Substitutions in a minibinder against a bacterial YchJ-like middle NTF2-like domain-containing protein

Target sequence: MKNNYCPCHSKKLYKNCCKTYHEGTLAKNALQLMRSRYSAYALNLVDYIIKTTSLENPSYKVDLKKFSEEVLEFCLKTKFEDLKILDFFEKENFATVTFKAYLFQNNQDISFVEKSYFEKVNNRWLYKYGEIIKDIPF

Starting binder, 73 residues: MTLAERALEEFEKMRGSEAFLAAVARARRRDPRADAGGLDEALREFIRPFERKYPDFIVRNFYRFLRGRWRLR

A model of the two together, with the target as the first chain:
């Protein structure tokens, strides 16, 4: 009961996985950041999503209140069933993570693949934006 | 085909359409810096049909992609 697996689907307990990032430890790379954001969505940690989003993200140009409301609404209506990392590329201050998110809303499968772009600013990794893409055939 | 893949196909068709490209070009001529609401209004016109068919987070992703792509230059 007290040993909940991390919603990022790492198969680790939350307290040994994303909890430290949600409590303030900085992610060391974009992959850690991406997983911590996925679990934050699953746990309705709206402030964490806002704080880890780059100011260059278009959502900041709308206004912060609306951005926060949209994040919360998404968190509340979505079941985060699984997460698969498909690709990860990182340079010193730039990274991409491609992942498949297994999501349901109102029992409808809304799973998607995203290529997410990250930047490091003042030694902090931040999410910039994502591009929904087709699942990659080989 | 997944819901997201269907949405993506329709989105790609829309953003490559003559009507969409003309609307963006018109908005940019009126505001060459693309920082005013005219470009945003044009983008919303073409995104609105998606709002009826697809989950809001997918539609927001498409809108943000267009806005980032066309906002400057």
């Amino acid at each position: 009961m007290k040993n909940n697996y991390c919603p990022c689907h790492s198969k680790k307990l939350y307290k040994n996985c994303c909890k430290t990032y949600h409590e303030g430890t900085l992610a060391k790379n974009a992959l850690q950041l991406m997983r911590s954001r996925y679990s934050a969505y699953a746990l309705n940690l709206v402030d964490y999503i806002i704080k880890t989003t780059s100011l260059e993200n278009p959502s900041y140009k709308v206004d912060l209140k609306k951005f926060s409301e949209e994040v919360l609404e998404f968190c509340l209506k979505t079941k985060f069933e699984d997460l698969k990392i498909l690709d990860f590329f990182e340079k010193e201050n730039f990274a991409t993570v491609t992942f498949k998110a297994y999501l349901f809303q109102n029992n409808q499968d809304i799973s998607f693949v995203e290529k997410s772009y990250f930047e490091k600013v003042n030694n902090r990794w931040l999410y910039k934006y994502g591009e929904i893409i087709k699942d990659i055939p080989f | 085909m997944t819901l997201a893949e269907r949405a993506l196909e329709e989105f790609e068709k829309m953003r490559g359409s003559e009507a969409f490209l003309a609307a963006v070009a018109r908005a940019r001529r009126r505001d060459p810096r693309a920082d005013a609401g005219g470009l945003d209004e044009a983008l919303r016109e073409f995104i609105r049909p998606f709002e009826r068919k697809y989950p809001d987070f997918i539609v927001r992703n498409f809108y943000r992609f267009l806005r980032g792509r066309w906002r400057l230059r």

The site combined target strands carrying Phe112, Tyr129 and Ile132, helices carrying Pro58, Glu70 and Phe74, and neighboring loops. The binder faced it mainly with helices 1 and 4. Structures and outcomes were computed rather than measured, with changes in binding reflecting how a structure prediction model scored each variant's interface. Each variant was made from and compared with the best design so far, called the parent.

Arg60Glu reversed a charge in binder helix 4, where the arginine packed against target Glu70 and formed a salt bridge with it. The variant underperformed the starting design in silico. It had no reliable pose, but a carboxylate facing Glu70 would probably have turned attraction into repulsion.

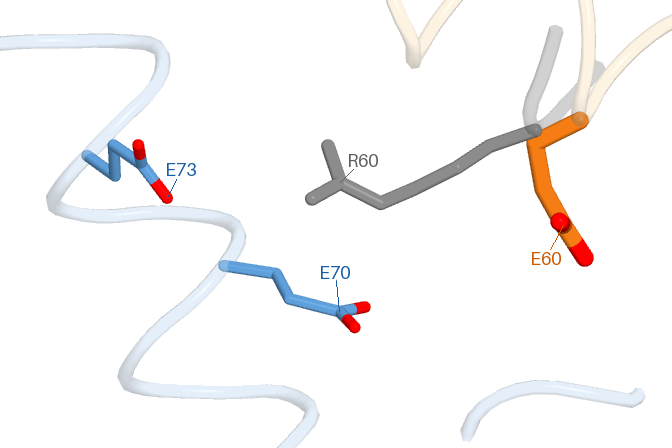
Arg60Glu near target Glu70 and Glu73, with the old side chain gray, the new one orange and target residues blue. Here and below, any dashes link polar atoms that lie close in one sampled model; only those that persist from model to model count as bonds in the text.

Leu3Phe and Asp56Gln were made together. Leu3, in helix 1, rested on target Gln108, while Asp56, in helix 4, paired with target Lys77 but lay near the like-charged Glu73. By the score, the combination was inferior. The model could not place it with confidence, and either the added bulk or the loss of the salt bridge could have been responsible.

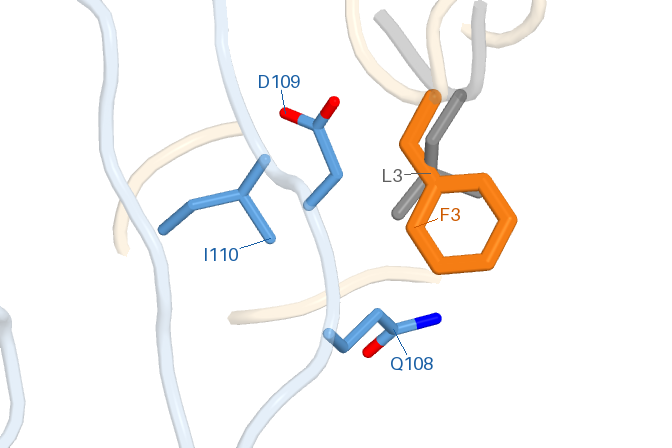
Leu3Phe, laid onto the parent's pose, beside target Gln108, Asp109 and Ile110.

Glu9Ala shortened a helix 1 residue that formed a salt bridge with target Lys134. This variant underperformed in silico, and its position on the target was uncertain. Alanine suits a helix but carries no charge, so the missing ion pair was the likely cause.

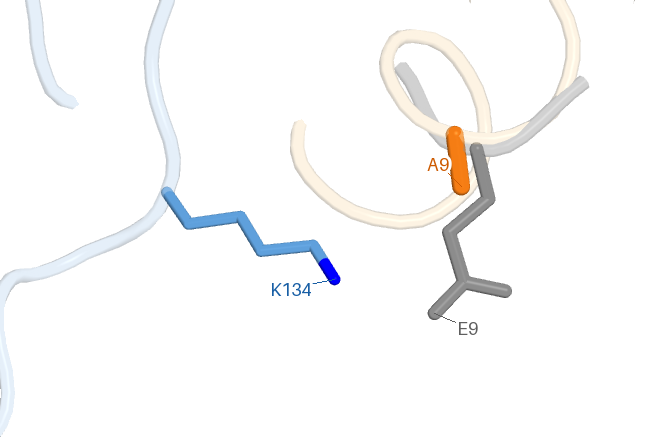
Glu9Ala, laid onto the parent's pose, near target Lys134.

Arg67Lys exchanged one basic residue for another in helix 4, where the arginine only grazed target Pro58. The score was about level with the parent's, and the parent was retained. Lysine made no lasting target contact, suggesting that little depended on this side chain.

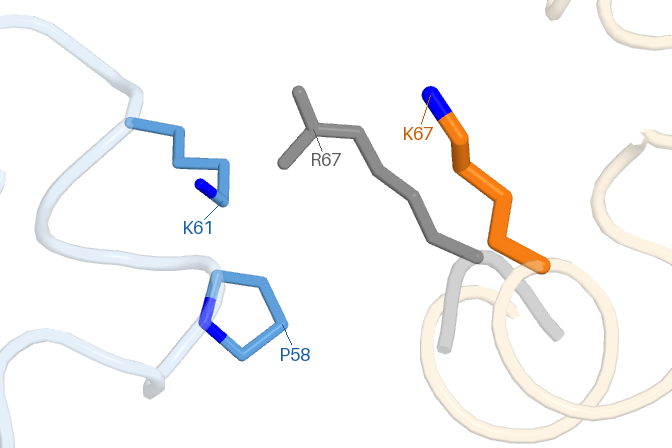
Arg67Lys near target Pro58 and Lys61.

Leu3Ala with Asp56Tyr trimmed the side chain lying on target Gln108 and put an aromatic ring in place of the acid near target Lys77 and Glu73. The pair proved inferior by the score and yielded no dependable pose. Lost packing and lost charge pairing were both plausible causes.

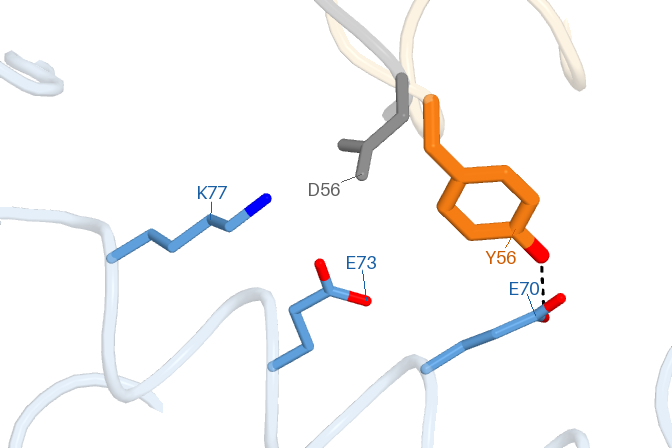
Asp56Tyr near target Glu70, Glu73 and Lys77.

Asp56Arg reversed the charge beside those same two target residues, and the accompanying Phe65Leu replaced a helix 4 ring that lay against target Glu131. In silico, the variant underperformed, with no well-defined binding mode. Arginine might have attracted Glu73 but repelled Lys77, and leucine offered less surface than phenylalanine. The two effects could not be separated.

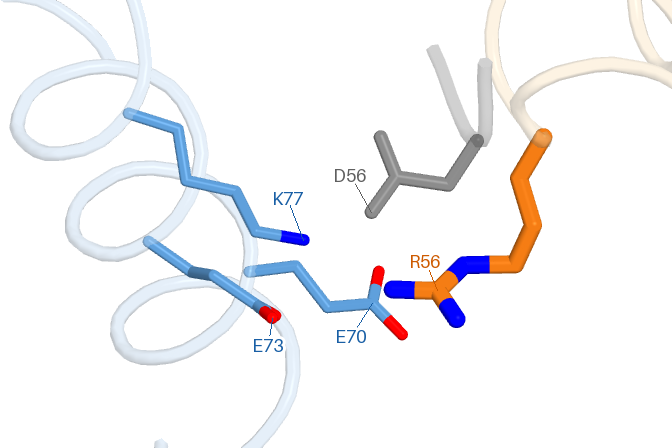
Asp56Arg near target Glu70, Glu73 and Lys77.

Leu8Arg introduced a charge where helix 1 packed on target Ile132, Ile133 and Lys134. The result was inferior by the score, and no convincing complex emerged. Two isoleucines and a lysine probably made poor surroundings for a positively charged side chain.

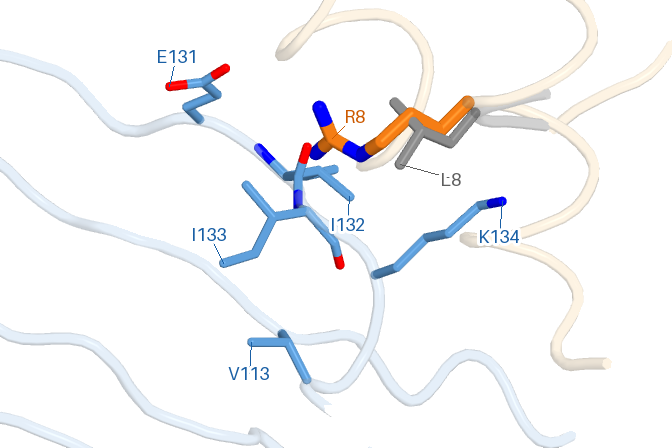
Leu8Arg, laid onto the parent's pose, beside target Ile132, Ile133 and Lys134.

Phe62Ile changed a helix 4 ring resting on target Ile132 to a branched aliphatic group. It underperformed the parent in silico and could not be positioned reliably. Hydrophobicity alone was apparently insufficient, perhaps because isoleucine has less reach and branches close to the helical backbone.

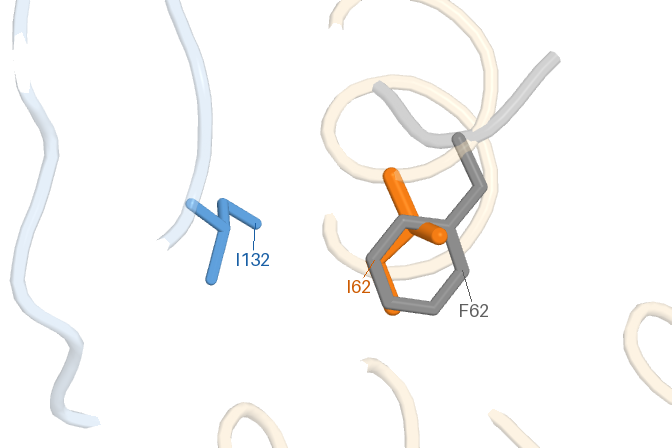
Phe62Ile, laid onto the parent's pose, beside target Ile132.

Gly68Met added a side chain near the end of helix 4, where glycine had no regular contact with the target. The variant outperformed the starting design by a wide margin in silico and became the parent. Methionine packed on target Pro58 and Tyr129, although binder Arg67 now lay near the like-charged target Lys61. The flexible, nonpolar chain probably covered ring surfaces that glycine had left bare, and it may also have steadied the helix.

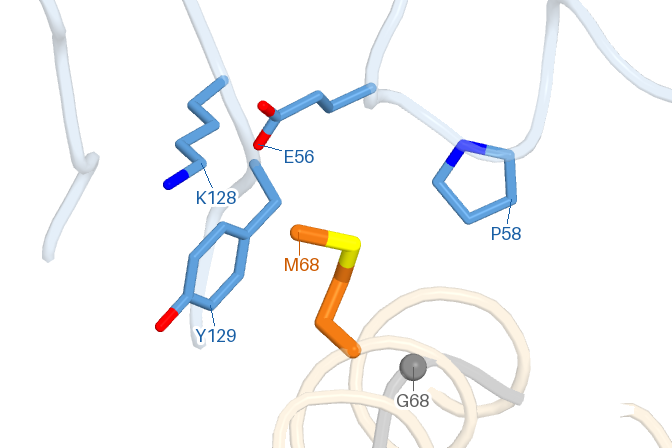
Gly68Met among target Glu56, Pro58, Lys128 and Tyr129.

Phe62Val, on the Met68 parent, put a small branched residue in place of the ring on target Ile132. By the score it was far inferior, and its pose was unresolved. As with isoleucine, a shorter, β-branched side chain seemed unable to supply the packing that phenylalanine provided.

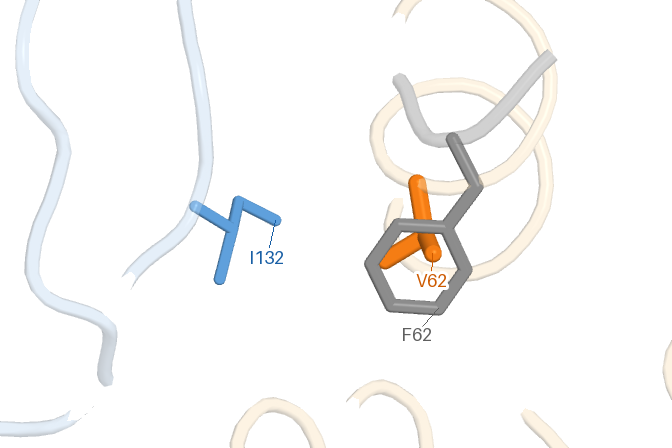
Phe62Val beside target Ile132.

Leu3Phe was next made on its own, enlarging the residue that lay against target Gln108. The substitution underperformed in silico. The ring only brushed target Asp109 and Ile110, and a new contact between binder Met68 and target Glu56 did not compensate. Phenylalanine apparently fitted this loop less well than leucine.

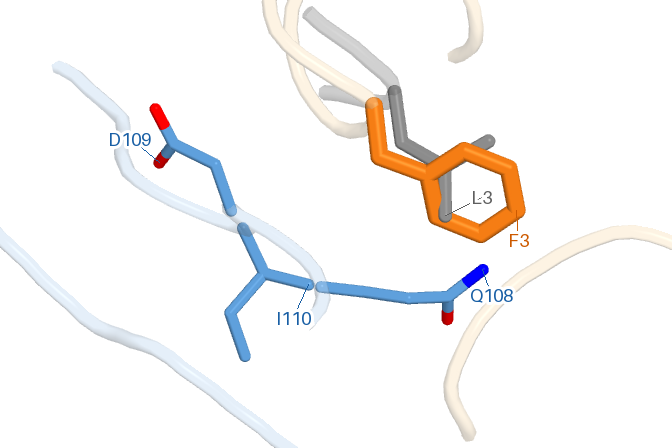
Leu3Phe beside target Gln108, Asp109 and Ile110.

Arg64Glu reversed the charge of a helix 4 residue that packed on target Pro58, hydrogen bonded to Ser59 and formed a salt bridge with Glu70. This variant was superior by the score and was carried forward. Glutamate hydrogen bonded to target Asn57 and Ser59 and packed on Pro58 and Ser59. Binder Arg60 shifted its packing from target Glu70 to Ser59 and Phe67, binder Asn61 gained a hydrogen bond to target Glu114, and binder Arg67 was no longer close to target Lys61. A shorter hydrogen bond acceptor probably suited the start of this target helix, with the neighboring adjustments helping to outweigh the lost salt bridge.

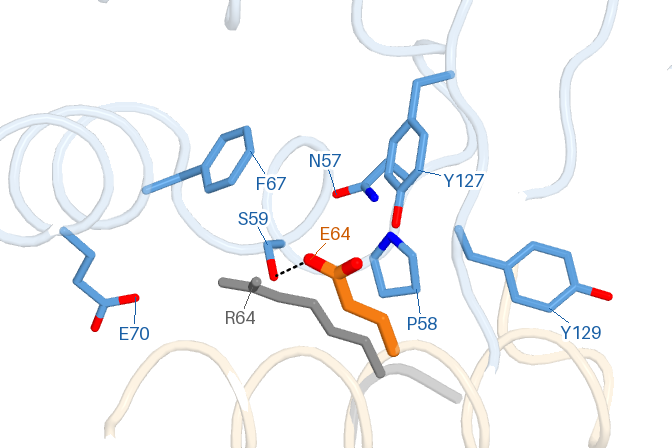
Arg64Glu near target Asn57, Pro58, Ser59 and Glu70.

Leu8Met placed an unbranched nonpolar chain at the position touching target Ile132, Ile133 and Lys134. It underperformed the new parent in silico. Methionine kept Ile132 and Lys134 but missed Ile133, and binder Arg69 stopped packing on target Tyr129. Taken with the arginine result, this suggested that leucine's shape mattered as well as its lack of charge.

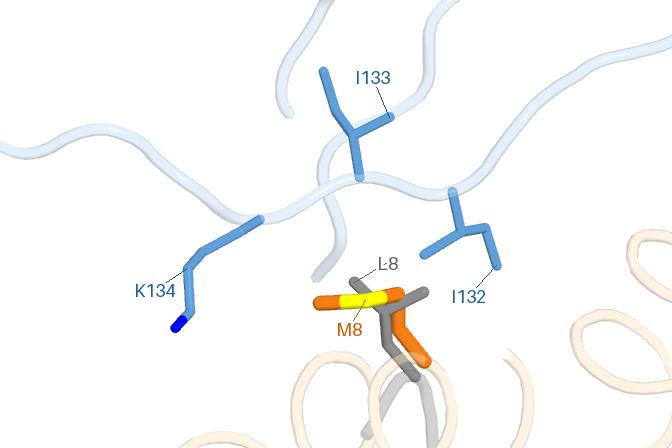
Leu8Met beside target Ile132, Ile133 and Lys134.

Met68Phe put a rigid ring where methionine lay on target Pro58 and Tyr129. The score rated it inferior. Phenylalanine kept both contacts and also reached target Glu56, Asn57 and Lys128, but binder Arg60 lost its packing on target Ser59 and Phe67, and binder Glu64 its packing on Ser59. The ring may have won its broader footprint by unseating the preceding turns of the helix.

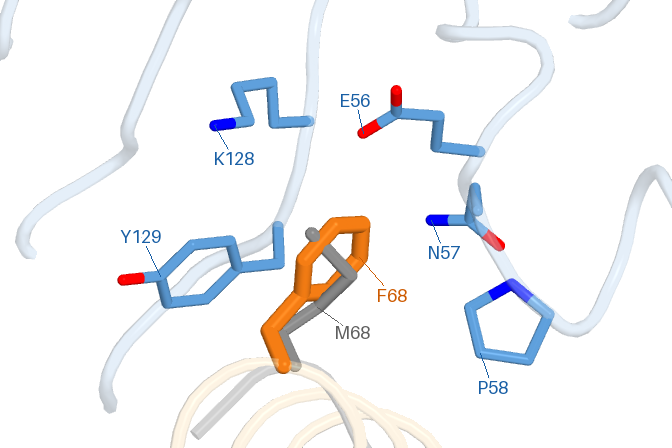
Met68Phe among target Glu56, Asn57, Pro58, Lys128 and Tyr129.

Phe57Trp enlarged the helix 4 aromatic residue that packed on target Phe74 and Phe112. In silico, it underperformed. Tryptophan added target Ile110 to those contacts, and binder Thr2 engaged target Asp109 and Ser111. However, binder Ala4 came off target Phe112, binder Ile58 came off target Ile132, and Asn61 lost its bond to target Glu114. Binder Asp56 also approached the like-charged target Glu70. The larger ring probably pushed its neighbors out of place.

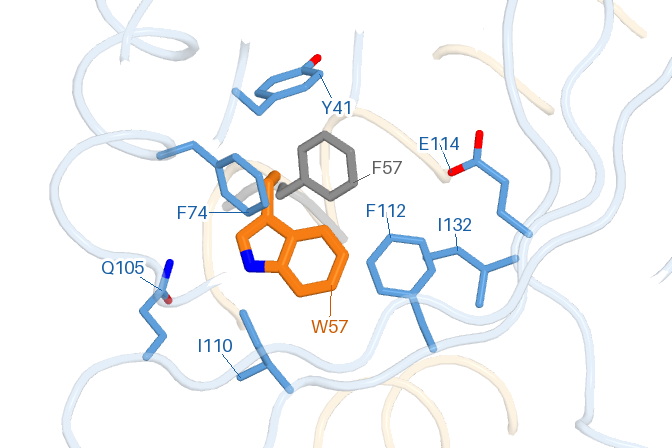
Phe57Trp among target Tyr41, Phe74, Ile110 and Phe112.

Arg69His altered a helix 4 residue that lay on target Tyr129 and formed a salt bridge with Glu131. The variant roughly matched the parent in silico and was not adopted. Histidine held no persistent target contact, and binder Phe65 also lost its packing on Tyr129. The contacts did not explain why these losses cost so little.

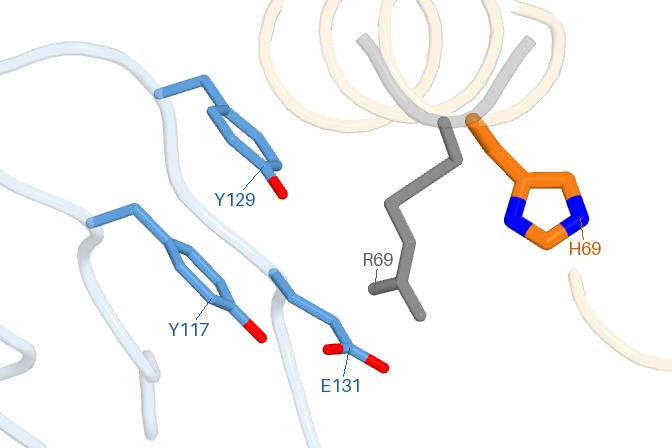
Arg69His near target Tyr117, Tyr129 and Glu131.

Glu5Asp was combined with Glu64Val. Glu5, in helix 1, scarcely reached target Asp135, whereas Glu64 hydrogen bonded to target Asn57 and Ser59 and packed on Pro58 and Ser59. Together they were inferior by the score. Asp5 remained marginal and Val64 kept only Pro58, while binder Arg60 left target Ser59 and binder Arg67 again neared target Lys61. The lost hydrogen bonds were the likelier cause, though neither substitution was tested alone.

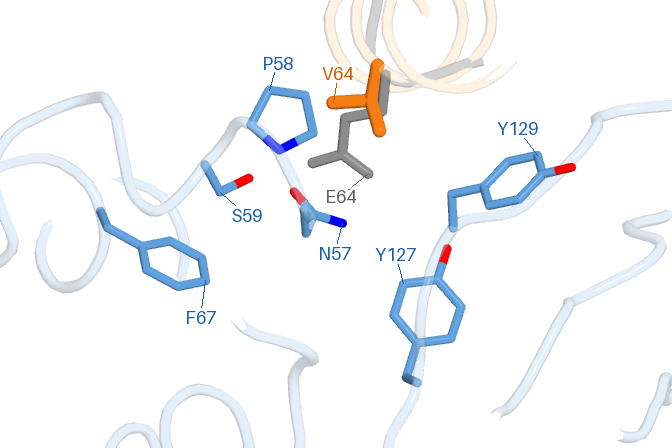
Glu64Val beside target Asn57, Pro58 and Ser59.

Arg73His changed the binder's C-terminal loop residue, which had no consistent contact with the target. The score hardly moved, and the parent stayed. Histidine was equally detached, which probably explained the result, although binder Arg69 lost its packing on target Tyr129.

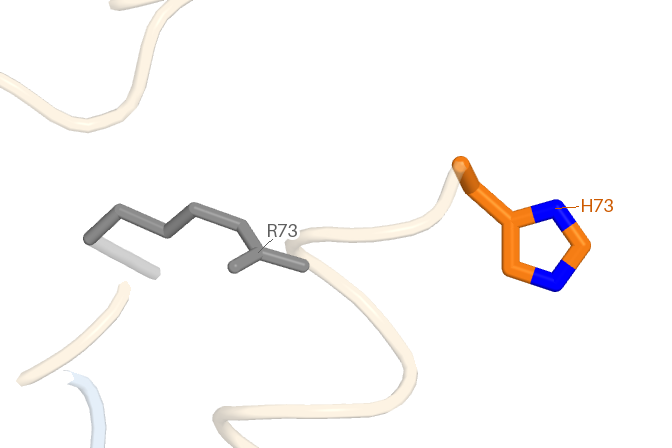
Arg73His, with the parent laid onto the variant's pose and no target residue close enough to be drawn.

Thr2Ser and Asn61Leu were introduced together. Thr2, in the N-terminal loop, made only glancing contact with target Ser111. Asn61, in helix 4, packed on target Ile132 and hydrogen bonded to its backbone and to Glu114. The pair outperformed the parent in silico, and both were kept. Ser2 packed on target Asp109, Ile110 and Ser111 and hydrogen bonded to the Ser111 backbone, while Leu61 traded the asparagine's hydrogen bonds for packing on target Phe112 and Ile132. Binder Leu3 gained a backbone-to-backbone hydrogen bond with target Asp109 and packing on Ile110, and binder Phe57 reached target Tyr41, though Arg69 left target Tyr129. A closer-fitting N-terminus and a more continuous hydrophobic patch could both have helped, so neither substitution could be credited alone.

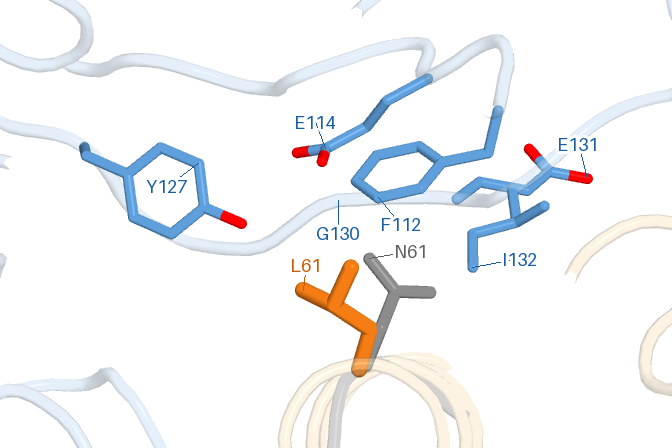
Asn61Leu among target Phe112, Glu114 and Ile132.

That variant was the best overall, carrying Thr2Ser, Asn61Leu, Arg64Glu and Gly68Met. It was far superior to the starting design by the score, and its interface was predicted with confidence.

Final binder: MSLAERALEEFEKMRGSEAFLAAVARARRRDPRADAGGLDEALREFIRPFERKYPDFIVRLFYEFLRMRWRLR

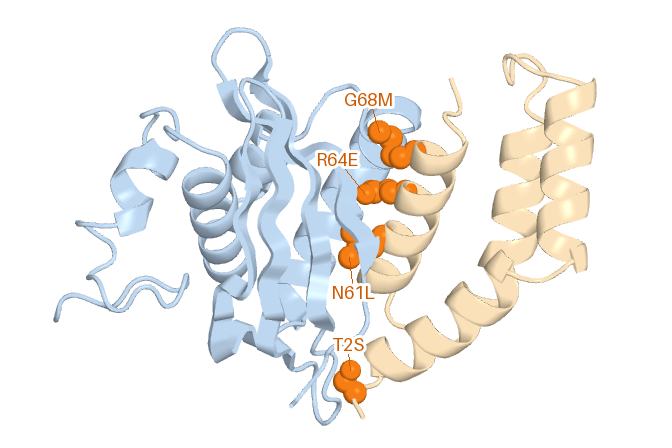
The final complex, with the target pale blue, the binder pale orange and side chains that differ from the start as orange spheres.

The predictions favored a closely fitted hydrophobic face over target Phe74, Phe112 and Ile132. Binder Ala4, Leu8, Phe57, Ile58, Leu61 and Phe62 supplied it, with leucine preferred at 8 and phenylalanine at 57 and 62. Further along helix 4, the predictions favored flexible methionine at 68 against target Pro58 and Tyr129, glutamate at 64 to accept hydrogen bonds from target Asn57 and Ser59, and arginine at 60 to pair with target Glu70, with Phe65 lying over target Tyr129 and Glu131. Ser2 and Leu3 held the target segment from Asp109 to Ser111, though Ser2 and Leu61 were supported only as a pair.

The model disfavored larger rings at binder positions 3, 57 and 68, even where they touched more of the target. It also disfavored isoleucine or valine at 62, arginine or methionine at 8, and an acid at 60. Glu9 was preferred to alanine in the starting design, although its salt bridge was not among the final contacts. Asp56 was only ever replaced alongside another residue, leaving its requirements open, while positions 67, 69 and 73 tolerated the substitutions tried with little change in predicted binding.